The target is the epsilon chain of ATP synthase from Bacillota, possibly a single domain of it. Its site consists of a strand open to backbone pairing, with hydrophobic and charged side chains on the surrounding strands and loops.

Target sequence: MPEKPQTKRIWLEVVTPSKLELRKEVEYVVVPTIDGIIGILPGHIRLMTPLATGVLRYKIDNQDYYMAVSEGYLEVTPHKVIVLAEAADLPEEIDVQQALAEKRKAEAEMYKPFSQNMEIALSRAISKLEVARKTGQKIE

Starting minibinder, 65 residues: MKKYYAELYGEDDDELLKGFYVDENGDVYDAETDEYLDKKVETEEELLKVLKEININSYITIYQE

This is the structural model for those sequences.
């Protein structure tokens, strides 16, 4: 097995259509993709793959940080990770009551004919609630 | 020569669970036992899809030499 760089960090950038949501040097980042959950450590192979809606986790000084990301693209180089997301939410940007309402609305509408995008809306709401839970916010 | 190495890590504890390698023919092996997994891949995306089916509560990282 190859040796991994133990002292190096990589740049993480999370970008939405409206702004640069995050730019930090991190030890690694764990990213939801359509091909599975991928951990990007320094020296990871180059790849570009569609992002899945879910929870992004990154580590700095042995502490975990979280954000919710929606669909988009992941671009990886050995030194930099770019997450291009349709929406991204830091823990402080998440309104738990609004996310709960969004979840319940999506669940209620999934039984209607032609409700094709309710699965995406549900995934987004669940991802926000999971980030809130992992960062100590009360759910319910 | 080996084309790729892949590692599975636990989501909760970040511990290495399993390693795999892919040879120059695209055949996927268990890195510890050298057992052939009856899977053949040509790309990183195919490798991710193959490994996704066997990893529960884990994340994948891939290296090339």
């Amino acid at each position: 097995m190859p040796e991994k760089p133990q002292t190096k960090r990589i740049w993480l950038e999370v970008v939405t259509p409206s702004k640069l949501e995050l730019r930090k040097e991190v030890e690694y980042v764990v990213v939801p993709t359509i091909d599975g959950i991928i951990g990007i450590l320094p020296g990871h192979i180059r790849l570009m793959t569609p992002l899945a809606t879910g929870v992004l986790r990154y580590k700095i000084d042995n502490q975990d940080y979280y954000m919710a990301v929606s669909e988009g693209y992941l671009e990886v180089t050995p030194h930099k990770v770019i997450v291009l997301a349709e929406a991204a939410d830091l823990p402080e940007e998440i309104d738990v009551q609004q996310a709960l309402a969004e979840k319940r609305k999506a669940e209620a509408e999934m039984y209607k004919p032609f409700s094709q995008n309710m699965e995406i809306a549900l995934s987004r709401a669940i991802s926000k609630l999971e980030v809130a839970r992992k960062t100590g916010q009360k759910i319910e | 020569m080996k084309k790729y190495y892949a590692e599975l890590y636990g989501e909760d504890d970040d511990e290495l669970l399993k390693g795999f390698y892919v040879d120059e023919n695209g055949d996927v092996y268990d890195a510890e036992t050298d057992e052939y997994l009856d899977k053949k891949v040509e790309t990183e995306e195919e490798l991710l899809k193959v490994l996704k089916e066997i990893n529960i509560n884990s994340y994948i990282t891939i290296y090339q030499e």

All structures and binding effects here are computed rather than measured. Each trial is compared with the working design, the best one so far, and its substitutions are dropped unless noted as kept.

Trial 1. The Y4→D/I60→V variant shows reduced predicted binding. Binder Y4, in the first strand, rests against target I45, while I60, in the last strand, pairs its backbone with target I37 and G39. The variant cannot be placed reliably. A charge beside target I45 may be unfavorable, but neither substitution is tested alone.

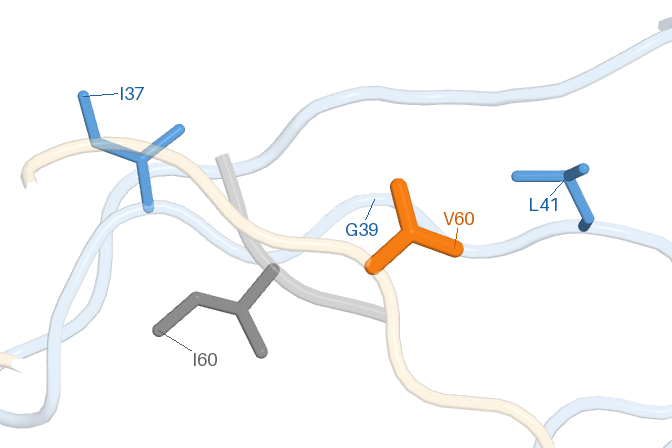
I60→V, overlaid on the earlier pose near target I37, G39 and L41, with the old side chain gray, the new one orange and target residues blue. Here and below, any dashes link polar atoms that lie close in one sampled model; the text counts only contacts that most of the models share.

Trial 2. According to the prediction, E11→Y/D14→E makes the binder worse at holding the target. Both lie in a binder loop: E11 makes a backbone hydrogen bond with target R57, and D14 hydrogen-bonds to target Y28 and forms salt bridges with R57 and K59. The new contacts are uncertain. Keeping the charge at 14 is evidently not enough in this pair.

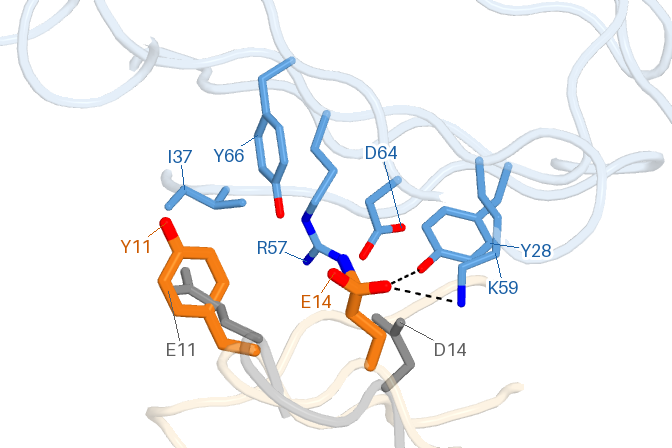
E11→Y/D14→E near target Y28, R57, K59 and D64.

Trial 3. Consider K49→H/Y63→D, which is expected to worsen binding. In the working design, helix residue K49 touches target D35, and strand residue Y63 lies against target G43. No dependable complex emerges for the variant, so the cost could come from the lost positive charge, the lost ring or both.

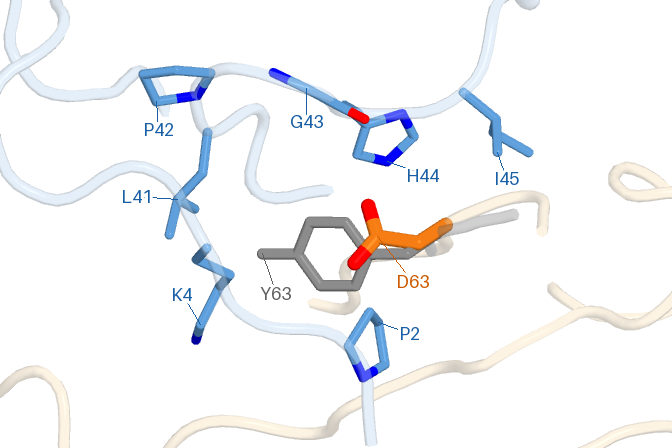
Y63→D, overlaid on the earlier pose near target P42, G43 and H44.

Trial 4. I60→K weakens modelled binding. The hydrogen bonds from binder I60 to target I37 and G39 use only backbone atoms, yet the lysine variant has no well-defined placement. Isoleucine may help hold the strand in shape for pairing, or suit these surroundings better than a charge does.

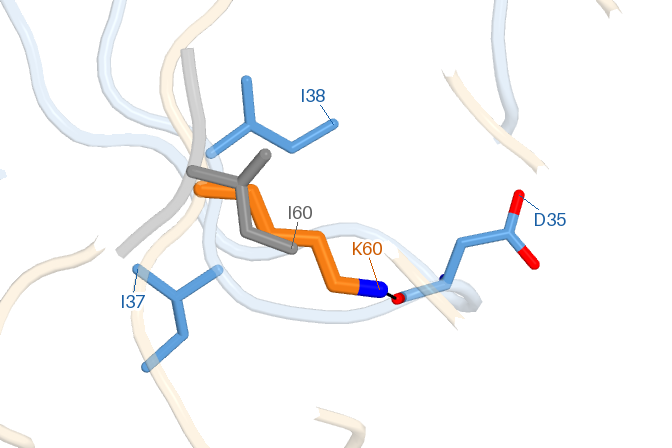
I60→K beside target D35, I37 and I38.

Trial 5. With Y59→G under evaluation, the result is a looser predicted binder than the working design. Binder Y59 covers target V30, I37 and G39 from the pairing strand. Glycine removes the ring and frees the backbone, either of which could explain why the variant's position is unresolved.

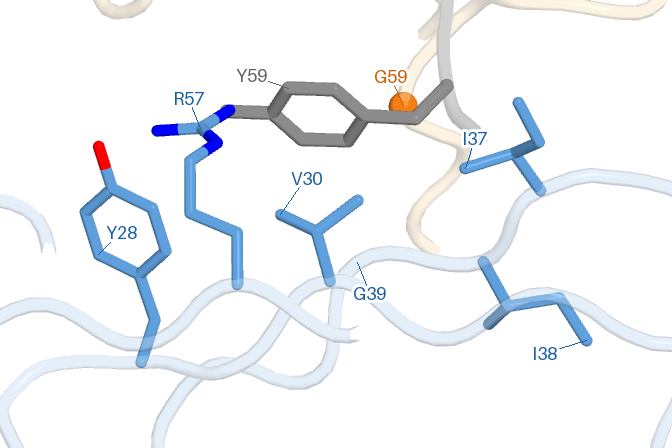
Y59→G, overlaid on the earlier pose near target V30, I37 and G39.

Trial 6. The G19→S/E44→P variant shows greatly improved predicted binding. Binder position 19, in the second strand, makes no lasting target contact before or after. In the helix, P44 rests on target I45 as the glutamate did. Binder E45 gains a hydrogen bond to the target M48 backbone and Q64 meets target I45, while binder K52 and Y63 lose their packing against target D35 and G43, respectively. Proline may suit its hydrophobic neighbor or steady the local backbone, though serine could also contribute. Both substitutions are kept.

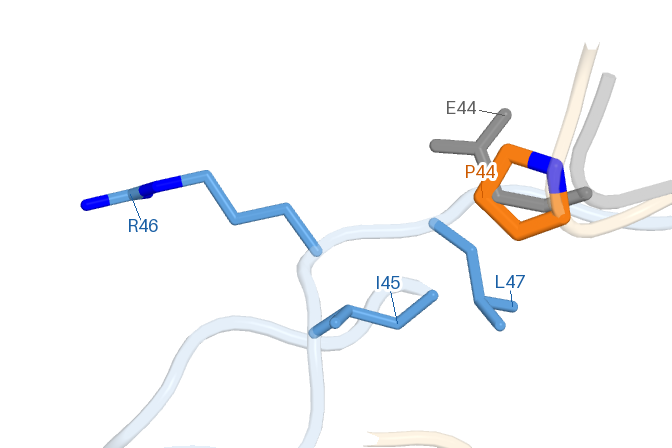
E44→P beside target I45, R46 and L47.

Trial 7. By the prediction, E45→D/Y59→F gives the binder a poorer hold. Binder F59 keeps the tyrosine's contacts with target V30, I37 and G39. The shorter D45 loses the hydrogen bond to target M48 and sits near the acidic target D35. Repulsion is a plausible cause, although the missing tyrosine hydroxyl cannot be excluded.

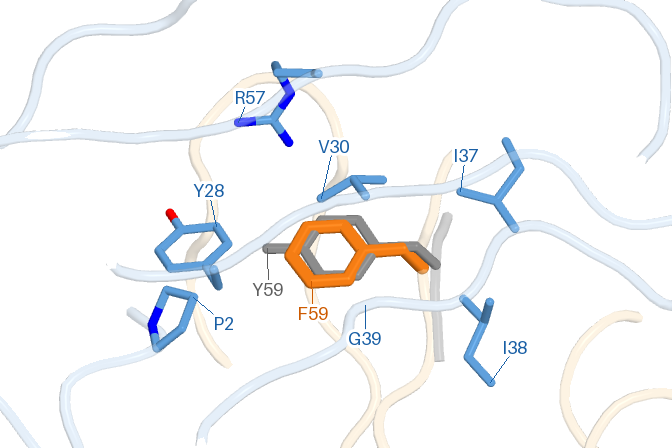
Y59→F near target Y28, V30, I37 and G39.

Trial 8. Consider P44→F/T61→N, which is computed to worsen binding sharply. It replaces the binder proline against target I45 and the strand threonine that hydrogen-bonds to the target G39 backbone. With no trustworthy arrangement for the variant, crowding by the ring and asparagine's weaker strand preference remain guesses.

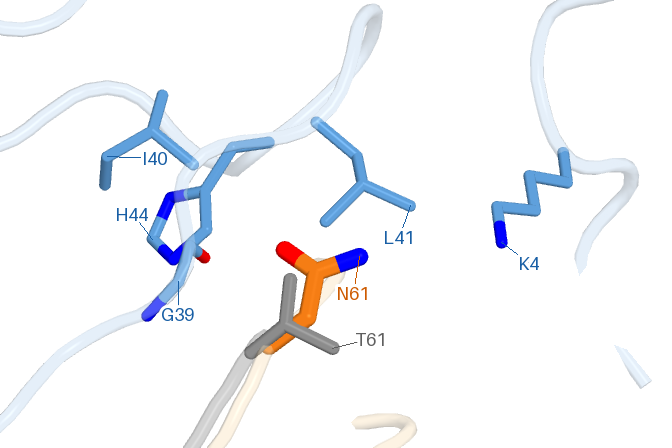
T61→N near target G39, L41 and H44.

Trial 9. D14→V/P44→M greatly weakens predicted binding. Valine cannot reproduce the salt bridges from binder D14 to target R57 and K59, and methionine puts a long, flexible chain where proline meets target I45. Either could matter, and the modelled complex is too uncertain to show new contacts.

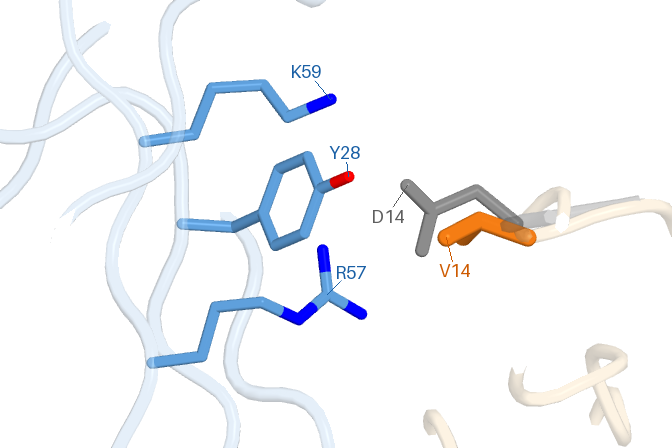
D14→V, overlaid on the earlier pose near target Y28, R57 and K59.

Trial 10. The substitution evaluated is E7→Y, and the binder is predicted to be far looser than the working design. Binder E7, in the first strand, has no regular target partner, and tyrosine only grazes target P2. Binder Y9, E45 and K52 gain packing against target K4, L47 and D35, respectively. These contacts do not explain the loss.

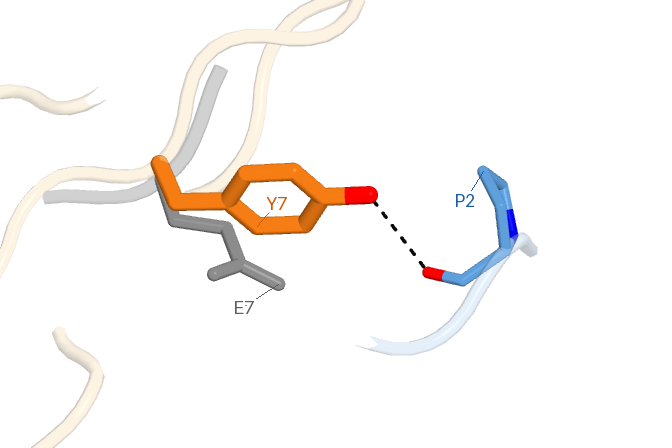
E7→Y beside target P2.

Trial 11. The L48→R variant shows much reduced binding in the model. From the helix, binder L48 nestles against target D35 and I38. Arginine might seem a good partner for the aspartate, but the variant finds no convincing fit. The spot probably needs a nonpolar side chain against target I38.

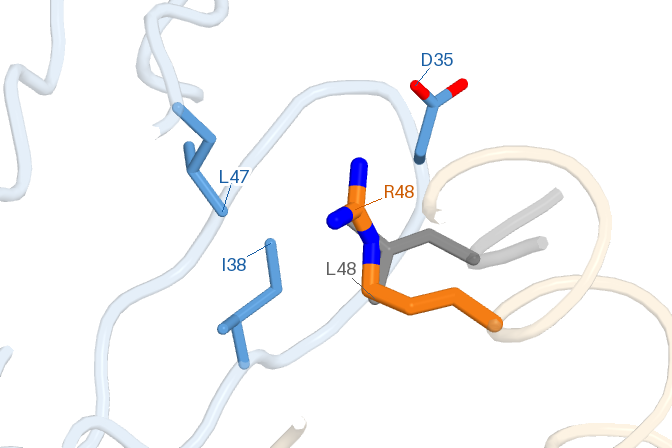
L48→R near target D35, I38 and L47.

Trial 12. According to the prediction, E45→H/T61→S makes the binder better at holding the target. Binder H45 lies against target D35, whereas glutamate bonded to the target M48 backbone, and S61 preserves the hydrogen bond to target G39. Binder D14 gains packing with target Y28, and binder Y63 with target G43 and H44, while binder Y4 leaves target I45. Removing an acid near target D35 may help, but the effects are not separated. Both substitutions are kept.

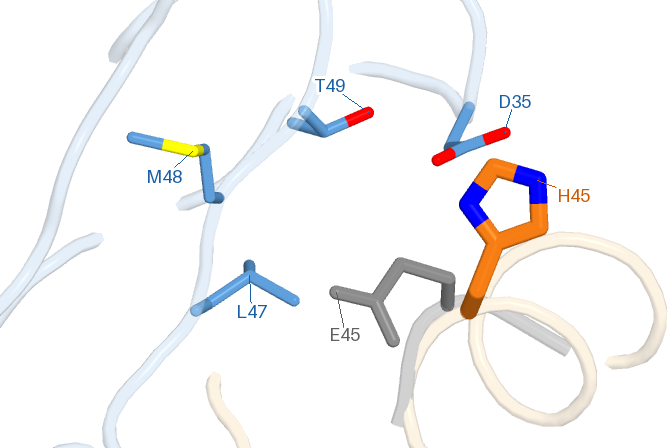
E45→H near target D35, L47, M48 and T49.

Trial 13. Consider L48→M, which is expected to leave binding about the same. Methionine meets target D35 and I38 just as leucine does, and binder K49 gains contact with target D35. The position appears to tolerate another hydrophobic chain of similar size. The working design retains leucine.

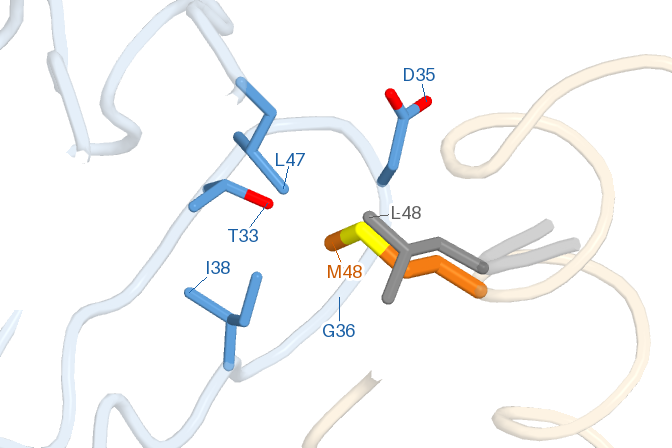
L48→M near target D35, G36 and I38.

Trial 14. H45→E/S61→G strongly weakens computed binding. Where binder H45 rested on target D35, the restored glutamate only skims D35, L47 and M48. Glycine lacks the hydroxyl that bonded to target G39. Since earlier working designs also carry E45, a more flexible strand at 61 may account for part of this large drop.

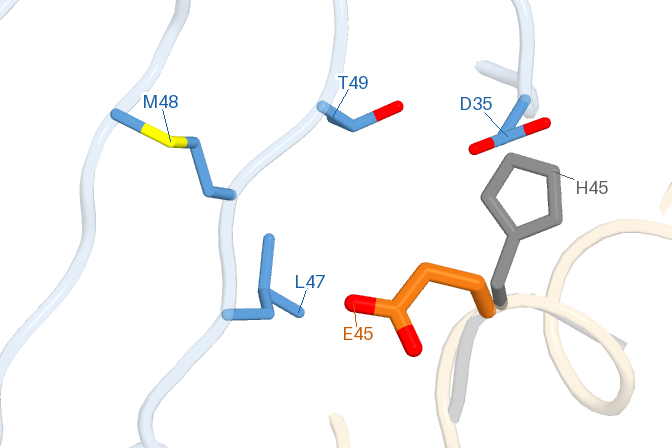
H45→E near target D35, L47 and M48.

Trial 15. With K52→S under evaluation, the result is a tighter predicted binder than the working design. This helix lysine only brushes target I34, D35 and G36, and serine touches D35, G36 and I37 just as lightly. Binder L48 gains contact with target G36, although H45 loses its packing against target D35 and S61 its bond to target G39. A smaller side chain may let the helix settle more comfortably. The substitution is kept.

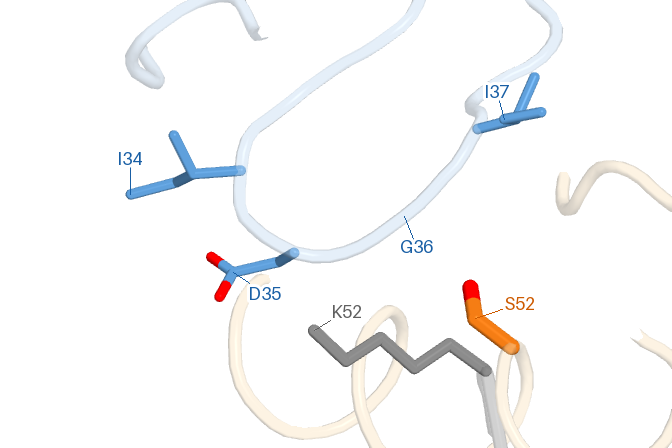
K52→S beside target I34, D35, G36 and I37.

Trial 16. The D13→N/D14→F variant shows greatly reduced predicted binding. Binder loop position 13 has no persistent target contact in either form. F14 lies across target Y28, V30, G39 and L41, giving up the salt bridges to R57 and K59. Binder Y5 and E7 reach the target's N-terminus, while L48 loses target I38 and Y59 loses target G39. The added packing apparently cannot replace what is lost.

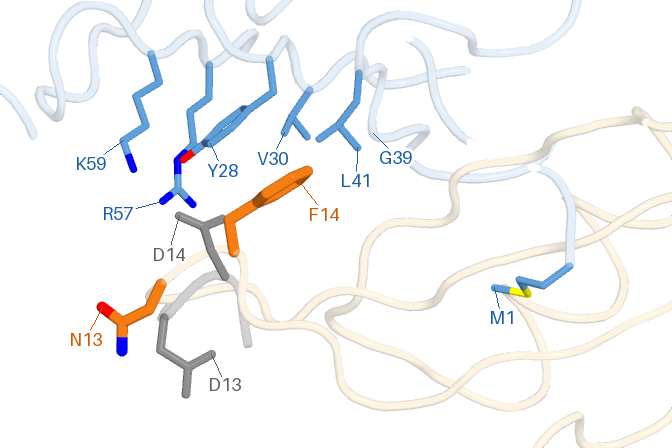
D13→N/D14→F near target Y28, V30, L41, R57 and K59.

Trial 17. In the prediction, D13→S leaves the binder about as good at holding the target. Neither side chain engages the target consistently, and binder D14 merely loses its packing against target Y28. This tolerance suggests that position 14 is the likelier source of the previous loss. The working design retains D13.

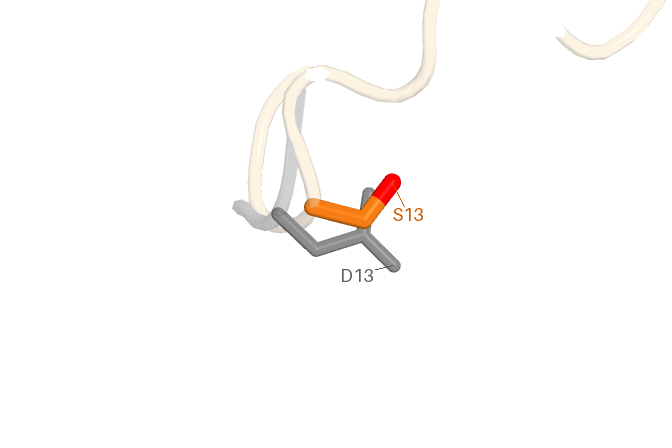
D13→S, with no target residue close enough to draw.

Trial 18. Consider Y59→V/S61→E, which is expected to worsen binding greatly. Binder V59 still reaches target V30 and I37 but not G39. Where S61 made only glancing contact, E61 forms a salt bridge with target K4, hydrogen-bonds to Y28 and lies against Y28 and G39. Binder D14 meanwhile loses its hold on target Y28. Glutamate may be displacing the loop, the missing ring may be costly, or both.

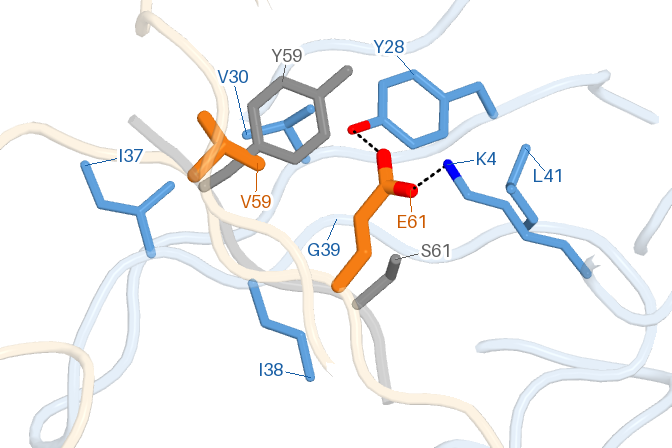
Y59→V/S61→E near target K4, Y28, V30, I37 and G39.

The best design overall carries G19→S/E44→P/E45→H/K52→S/T61→S. It is predicted to bind far better than the start, with a confidently modelled interface.

Final sequence: MKKYYAELYGEDDDELLKSFYVDENGDVYDAETDEYLDKKVETPHELLKVLSEININSYISIYQE

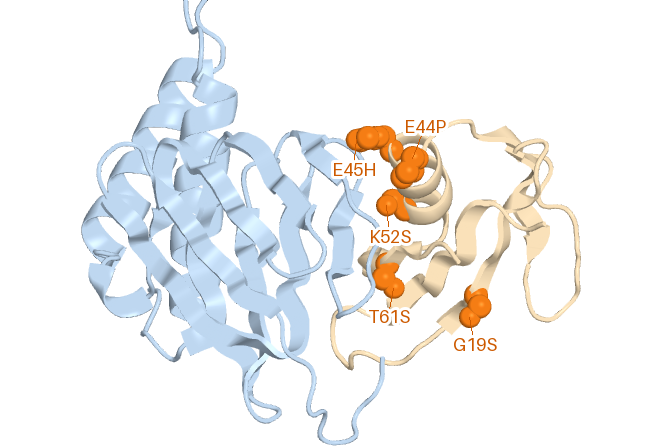
The final complex, with the target pale blue, the binder pale orange and side chains that differ from the start as orange spheres.

The predictions favor a binder that pairs a strand with this target, through backbone bonds from binder I60 to target I37 and G39, and from binder I62 to target H44 and I45. Tyrosines flank this pairing, binder Y59 over target V30, I37 and G39, and Y63 against target G43 and H44, with a small hydroxyl side chain at 61. In the binder loop, acidic E11 and D14 meet target R57, and D14 also engages target K59 and Y28.

On the binder helix, the favored residues are proline at 44 against target I45, histidine at 45, which bonds to the target M48 backbone in the final model, leucine or methionine at 48, and a small serine at 52. Support for P44, H45 and S61, as for the noncontacting S19, comes only from paired substitutions.

The predictions argue against lysine at binder position 60, arginine at 48, glycine at 59 and tyrosine at 7. Less directly, they also disfavor replacing D14 or placing an acid at 45, near target D35.